# Designing a minibinder against Med31

The target is Mediator of RNA polymerase II transcription subunit 31 (Med31) from a sordariomyceta fungus. Its binding site is a largely helical surface, rich in aromatic side chains, with some charged residues and adjoining loops.

Target sequence: MAAASSPQDIPMPDTQTPPAIPTSTSDSEEPKYGGFTRFEVELEFVQSLSSPLYLNHLASQKYLENPAFVAYLSYLQYWALPHYAKYLMYPGPTLKNLELLQQERFRADVLSPDVVGGLMEEGIRAAEAWRGS

Starting binder sequence: MSEFERLFERMVKEFRKRYRKYAKERGMSEEETEEAFEEIMKRRRVAAENLPRLVIDAGGADSLEEFLRQ

Backbone model:
């Protein structure tokens, strides 16, 4: 075996799904998603929400008007809990967009190229400010 | 090239710059940074390709057919 285990077989409080994730009912720890666990891919999906281009894509594919998907976005707010937020590279921008996505008005707005352009410009200025500080 | 692939390439390009800064602040070598970046982008592509399944597995819909019907 790969040295008897991969790093993911070793209990690690930071990178495994050791919390009995109260918002996920999957009891299986098998990697279902192209060789990755649910935790790993949900983390990367949530982090993608900081991208206005991706938000616009979701809108154009009609995900943001799909009730099941909107409920999923609400479920994903568990990433705001401190235990989960520590895994986010940019928790401020990421969680802000996740919170805004809970509003129907924002979900409708991100279809607009003007809104997307404004969000991208704000992100550039915010990133430069953080870089400079 | 498909619309999604064009989008994904743009996202990769923008995120690579930010990730290099993030990794440098954490003391990662250049080699470690590029390897970790590629693994992250692999997972992000999988997440995007499996988004309906992620919703279903979280209990948002009973099947792919139900999800797509909405």
């Amino acid at each position: 075996m790969a040295a008897a285990s991969s790093p993911q077989d070793i209990p690690m409080p930071d990178t495994q799904t050791p919390p009995a994730i109260p918002t996920s009912t999957s009891d299986s720890e098998e990697p279902k998603y192209g060789g990755f666990t649910r935790f790993e891919v949900e983390l990367e999906f949530v982090q993608s929400l900081s991208s206005p281009l991706y938000l616009n894509h979701l809108a154009s594919q009609k995900y943001l008007e799909n009730p099941a998907f909107v409920a999923y976005l609400s479920y994903l707010q568990y990433w705001a809990l401190p235990h989960y937020a520590k895994y986010l590279m940019y928790p401020g921008p990421t969680l802000k967009n996740l919170e805004l996505l809970q509003q129907e008005r924002f979900r409708a707005d991100v279809l607009s190229p003007d809104v997307v352009g404004g969000l991208m410009e704000e992100g550039i200025r915010a990133a430069e400010a953080w870089r400079g500080s | 090239m498909s619309e999604f692939e064009r989008l994904f390439e743009r996202m990769v390009k923008e995120f690579r710059k930010r990730y290099r800064k993030y990794a440098k602040e954490r003391g990662m070598s250049e080699e470690e940074t590029e390897e970790a970046f590629e693994e992250i982008m692999k997972r992000r592509r999988v997440a995007a390709e499996n988004l309906p399944r992620l919703v279903i597995d979280a209990g948002g819909a009973d099947s792919l057919e139900e999800f797509l019907r909405q």

The binder has 70 residues in three helices. Helix 1 lies against target Leu53, Tyr54, Met89 and Tyr90, while helix 2 crosses target Phe36, Glu44, Phe45 and Phe69. All structures and binding effects described here are computed, and none has been measured. Each mutant is compared with its parent, the best design so far, and its substitutions are discarded unless it becomes the new parent.

## E14Q + R44L + L51F

E14Q + R44L + L51F is predicted to impair binding severely. In the parent, Arg44 forms a salt bridge with target Glu44, Leu51 rests against target Phe45, Tyr63 and Phe69, and Glu14 is peripheral. The mutant cannot be placed reliably, so its contacts offer no explanation.

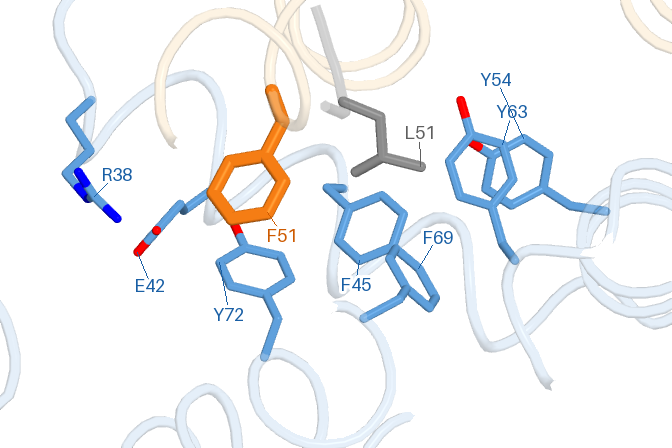
L51F is overlaid on the parent's pose near target Phe45, Tyr63 and Phe69, with the old side chain gray, the new one orange and target residues blue. These views use one predicted model apiece and draw its polar contacts as dashes; the text goes by what most predictions agree on, which may be fewer bonds.

## R44N

R44N is predicted to diminish binding. The shorter, neutral asparagine hydrogen-bonds to the backbone of target Glu44 but cannot reproduce the salt bridge. This suggests that pairing with the glutamate's charge is worth more than a neutral polar contact.

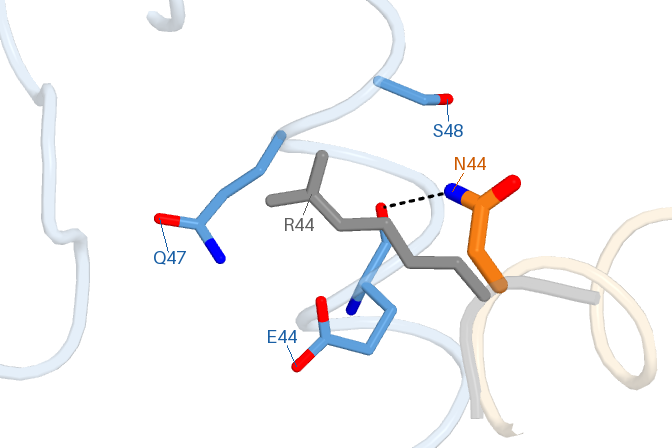
R44N is shown beside target Glu44, Gln47 and Ser48.

## M11F + R53D + Q70S

The combination M11F + R53D + Q70S is predicted to be harmful. Binder Phe11 adds contact with target Leu53, and Ser70 trades target Pro67 for a hydrogen bond to Asn66. Binder Asp53, however, loses arginine's hydrogen bond to the target Lys32 backbone and only grazes Tyr33. That loss may outweigh the gains, though the effects cannot be separated.

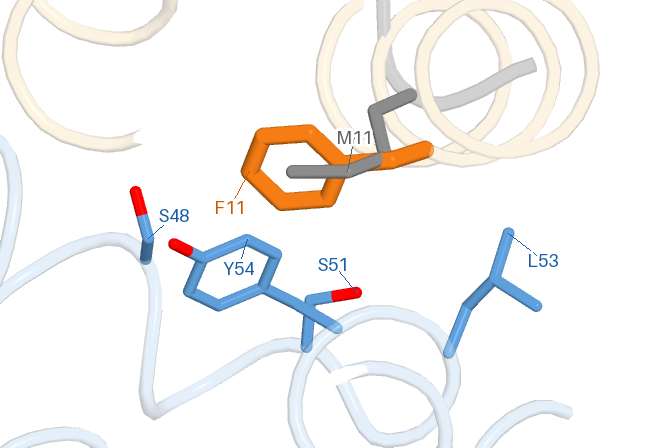
M11F is shown with target Leu53 and Tyr54.

## R43P

R43P alone is predicted to impair binding greatly. Proline still touches target Phe36 and Glu44, but loses the salt bridge to Glu44 and the contact with Glu40. Lacking a backbone amide hydrogen, it probably also disturbs helix 2.

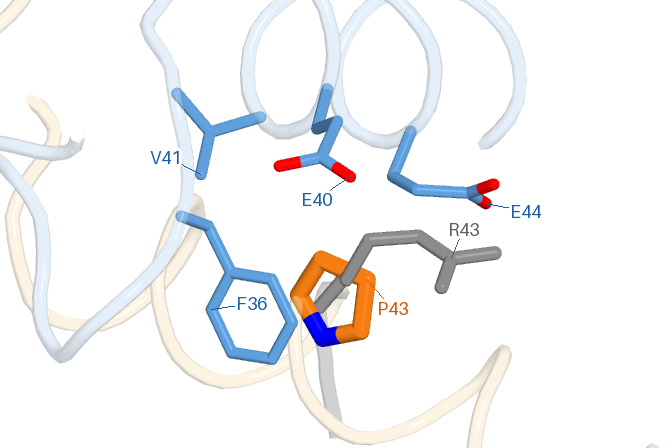
R43P is shown near target Phe36, Glu40 and Glu44.

## F4E + I40F + R43F

F4E + I40F + R43F is predicted to be very harmful. Binder Phe4 and Ile40 hardly reach the target in the parent, whereas Arg43 pairs with target Glu44. Removing that charge is a plausible cause, but no dependable pose emerges to check it.

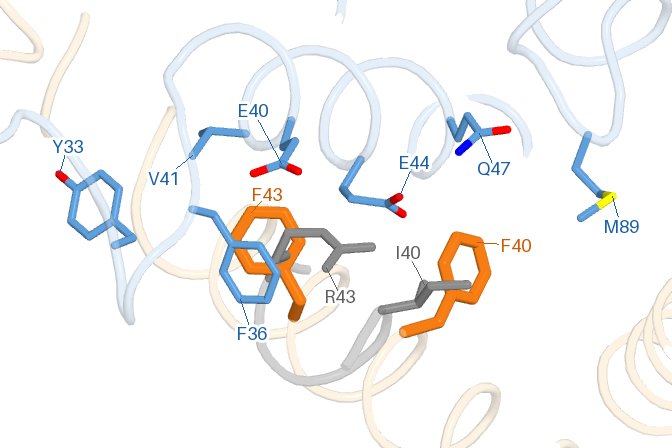
R43F and I40F are shown with target Phe36, Glu44 and Met89.

## R44E + N50M + L54I

R44E + N50M + L54I is predicted to diminish binding sharply. The mutant's placement is uncertain. A negative charge replaces a partner of target Glu44 and may repel it, but the other two substitutions also alter residues that touch target Tyr33.

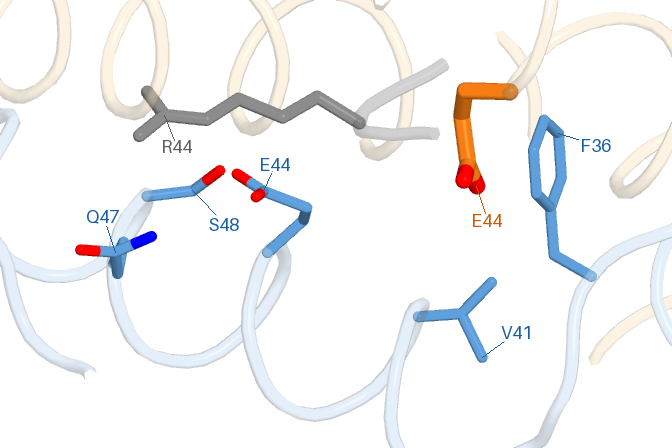
R44E is overlaid on the parent's pose near target Glu44, Gln47 and Ser48.

## R18Q + A61P + D62E

R18Q + A61P + D62E is predicted to improve binding, and this mutant becomes the parent. Where Ala61 only brushes target Ala68, Pro61 sits against target Ala71, Tyr72 and Tyr75 in a shifted pose, with a backbone hydrogen bond to Arg38. Proline stacks well on aromatic rings and is tolerated near the start of a helix. It is the likeliest contributor, although not tested alone: binder Gln18 loses a hydrogen bond to target Tyr90, and Glu62 makes no lasting contact.

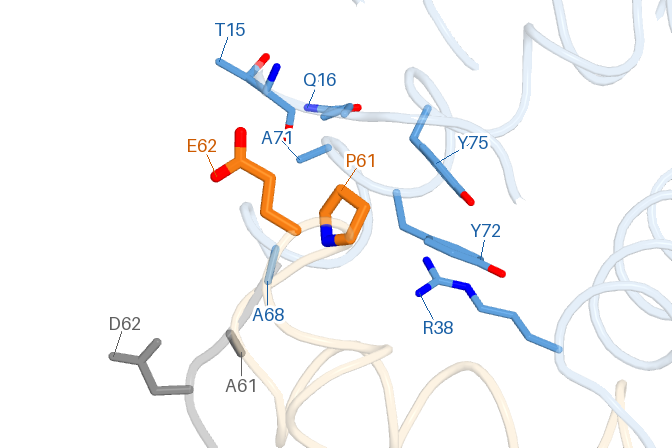
A61P and D62E are shown with target Arg38, Tyr72 and Tyr75, with the old binder overlaid on the new pose.

## F4Y + L64Y + E65Q

F4Y + L64Y + E65Q is predicted to impair binding strongly. Binder Tyr4 retains contact with target His57, but the pose moves. The bulkier Tyr64 loses leucine's contacts with target Arg38 and Tyr72, and neutral Gln65 gives up a salt bridge to that arginine. Helix 3 apparently loses much of its hold.

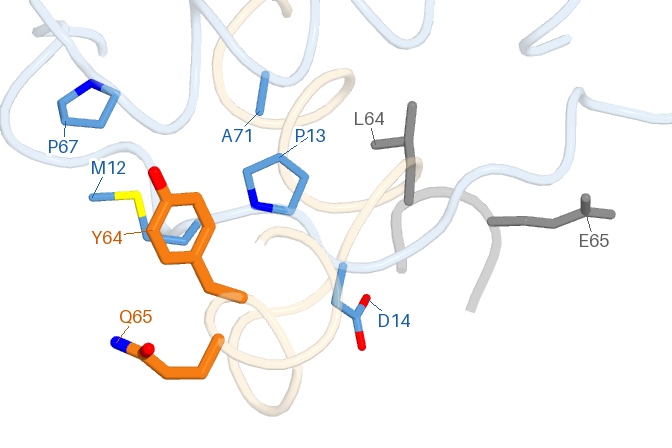
L64Y and E65Q are shown with target Pro67 and Ala71, with the old binder overlaid on the new pose.

## K21H + I40A + L51P

The set K21H + I40A + L51P is predicted to be highly harmful. In the parent, Lys21 is marginal, Ile40 touches target Met89, and Leu51 nestles among target Val41, Phe45 and Tyr72. Reduced hydrophobic bulk and a proline within helix 2 could both matter, but the mutant yields no trustworthy pose.

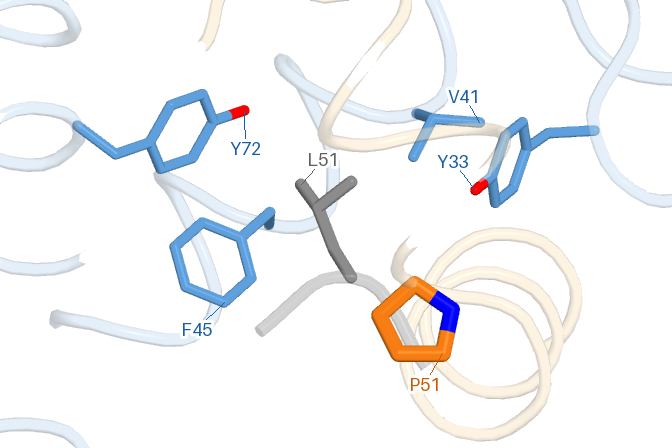
L51P is overlaid on the parent's pose beside target Val41, Phe45 and Tyr72.

## I56H

I56H is predicted to diminish binding. Isoleucine fits against target Tyr63, Asn66 and Phe69, whereas histidine finds no stable partner and the binder shifts. This largely aromatic patch seems to prefer the branched hydrocarbon to a polar ring.

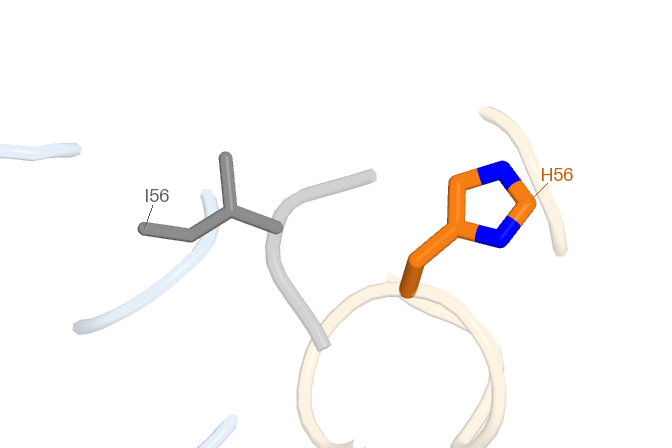
I56H is shown with the old binder overlaid on the new pose and no target residue close enough to draw.

## K21W + L54Y + G59F

K21W + L54Y + G59F is predicted to impair binding severely. Yet each ring gains contacts: Trp21 with target Arg131, Tyr54 with target Val41, Phe45 and Tyr72, and Phe59 with a patch including target Ala71 and Tyr72. The pose shifts and contacts with target Glu44, Ser51 and His57 are lost, so the added bulk may displace a better overall fit.

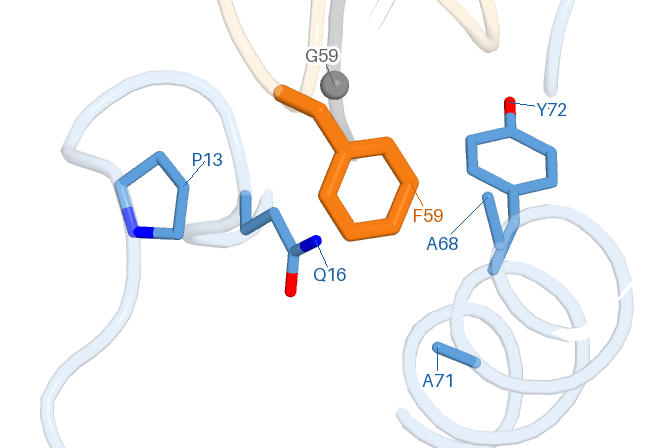
G59F is shown near target Ala68, Ala71 and Tyr72, with the old binder overlaid on the new pose.

## L7R + E14K + E62R

L7R + E14K + E62R is predicted to diminish binding greatly. Binder Arg7 keeps target Leu53 but exchanges His57 for a hydrogen bond to Asn56, while binder Lys14 and Arg62 make little or no contact. The pose changes, perhaps because of the lost leucine or the large rise in positive charge.

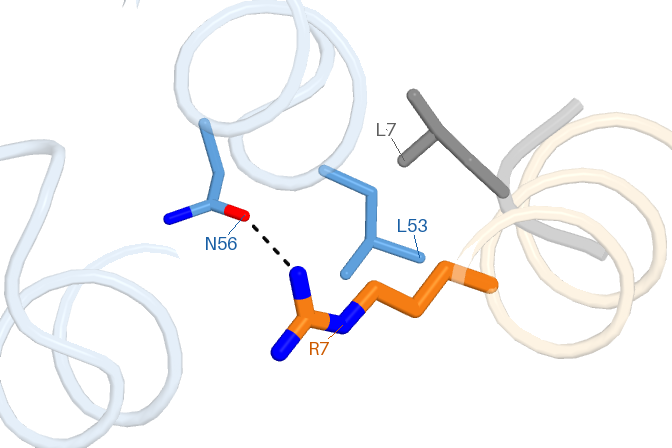
L7R is shown with target Leu53 and Asn56, with the old binder overlaid on the new pose.

## A48E + L54K + V55I

A48E + L54K + V55I is predicted to be very harmful. Binder Ile55 keeps valine's partners, Lys54 largely withdraws from target Tyr33, and Glu48 adds target Ser48 while staying against Tyr54. Placing charges at two nonpolar contact positions probably carries a desolvation cost that no new salt bridge repays.

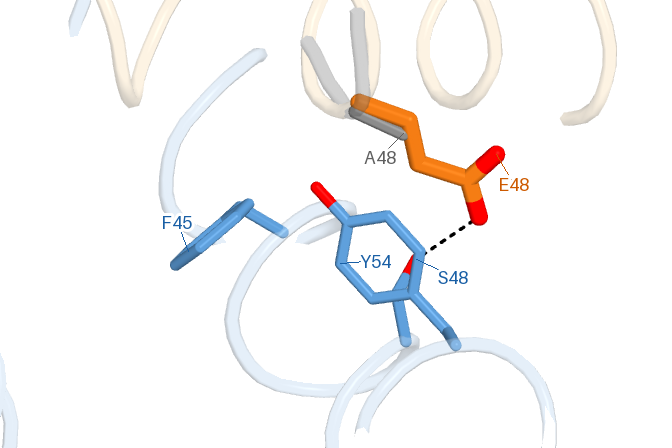
A48E is shown among target Phe45, Ser48 and Tyr54.

## Q18K

Q18K is predicted to boost binding and is carried forward. Lysine stays against target Tyr90 and restores the backbone hydrogen bond to it. Its flexible methylene chain may settle along the ring in a way that positions the backbone better.

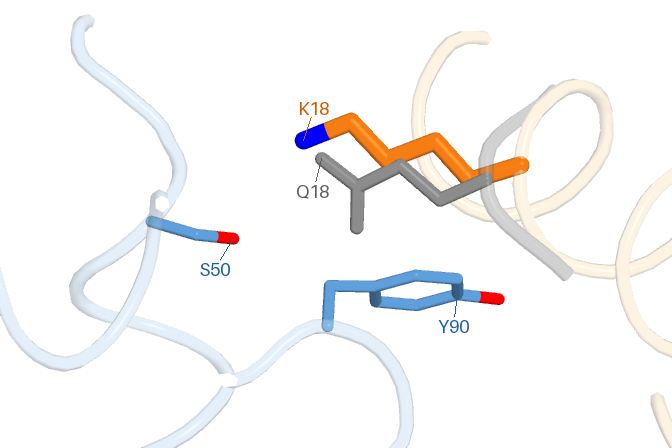
Q18K is shown beside target Ser50 and Tyr90.

## L51M + E65D + L68V

L51M + E65D + L68V is predicted to be helpful, giving a new parent. All three residues now engage target Tyr33. Binder Met51 reaches it while keeping target Val41 and Phase45, and Val68 moves to it from target Arg38. Binder Asp65 hydrogen-bonds to it and forms a salt bridge with target Arg38, which Glu65 only skims in the parent. The benefit may be shared among them.

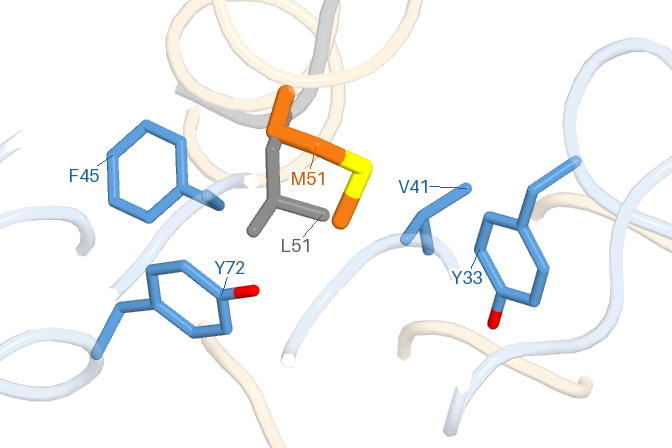
L51M is shown with target Tyr33, Val41, Phe45 and Tyr72.

## M51L + P61A + D65E

M51L + P61A + D65E, which restores three starting residues, is predicted to impair binding strongly. The pose shifts, Leu51 leaves target Tyr33 and Val41, Ala61 loses proline's contacts, and Glu65 holds neither target Tyr33 nor Arg38. These losses are consistent with helix 3 serving as an anchor.

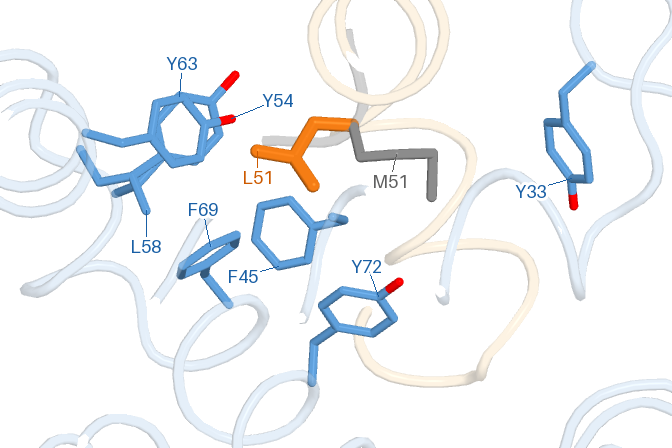
M51L is shown with target Tyr33, Phe45, Tyr63 and Phe69.

## K18Q + Y19F + M51L

K18Q + Y19F + M51L is predicted to be harmless but no better, so the parent stays. Binder Gln18 keeps the backbone hydrogen bond to target Tyr90 this time, Phe19 adds another, and Leu51 contacts target Phe45 and Tyr72. Lysine and methionine thus seem replaceable in this setting, which points toward positions 61 and 65 for the preceding loss.

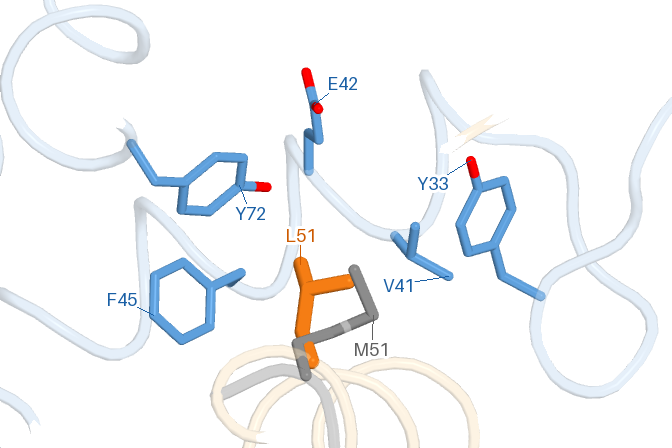
M51L is shown near target Val41, Phe45 and Tyr72.

## E14I + F15A + Y19F

E14I + F15A + Y19F is predicted to leave binding essentially unchanged and is not retained. Binder Ile14 and Ala15 both lose contact with target Ser51, while Phe19 stays on target Met89. The serine contacts and the tyrosine hydroxyl appear dispensable, although added packing of binder Arg43 against target Glu44 could compensate.

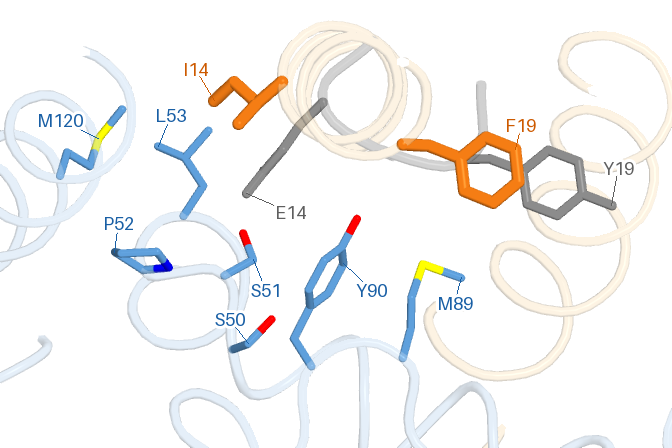
Y19F and E14I are shown with target Ser51, Leu53, Met89 and Tyr90.

## K18Y + R44Y + P61L

K18Y + R44Y + P61L is predicted to diminish binding sharply. The binder shifts, and each position keeps some packing but loses a polar interaction: Tyr18 the hydrogen bond to target Tyr90, Tyr44 the salt bridge to target Glu44, and Leu61 the hydrogen bond to target Arg38. Packing alone seems a poor replacement.

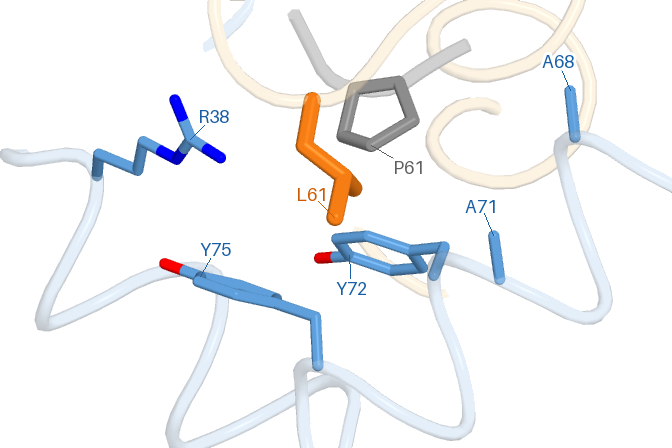
P61L is shown beside target Arg38, Tyr72 and Tyr75.

## The best design: R18K + L51M + A61P + D62E + E65D + L68V

The best design is the parent established by L51M + E65D + L68V. It is predicted to bind far better than the starting binder, and its interface is modelled with confidence.

Final binder sequence: MSEFERLFERMVKEFRKKYRKYAKERGMSEEETEEAFEEIMKRRRVAAENMPRLVIDAGGPESLDEFVRQ

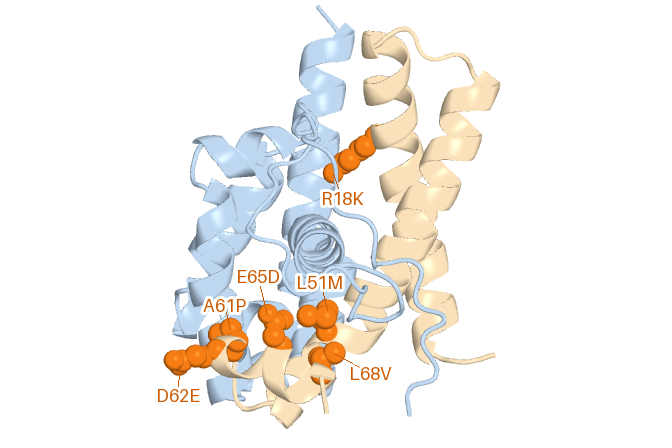
The final complex is shown with the target pale blue, the binder pale orange and side chains that differ from the start as orange spheres.

## What Med31 wants from a binder

On helix 2, the predictions favor arginines at binder positions 43 and 44, both paired with target Glu44. Nonpolar residues follow: alanine at 47 and 48, methionine or leucine at 51, then Pro52, Val55 and Ile56. Together they cover target Phe45, Tyr54, Tyr63, Phe69 and Tyr72.

On helix 3, they favor Pro61 against target Tyr72 and Tyr75, with binder Leu64, Asp65 and Val68 around target Tyr33 and Arg38, although this evidence comes from combined substitutions. On helix 1, they favor leucine at 7, an aromatic ring at 19 against target Met89, and a residue such as lysine at 18 that supports the backbone hydrogen bond to target Tyr90. Binder positions 14 and 15 appear more permissive.

The predictions argue against removing either arginine, adding prolines within helix 2, and putting charged or polar groups at nonpolar contacts. Extra aromatic bulk also calls for caution, since a side chain can gain contacts while the whole binder is predicted to bind less well.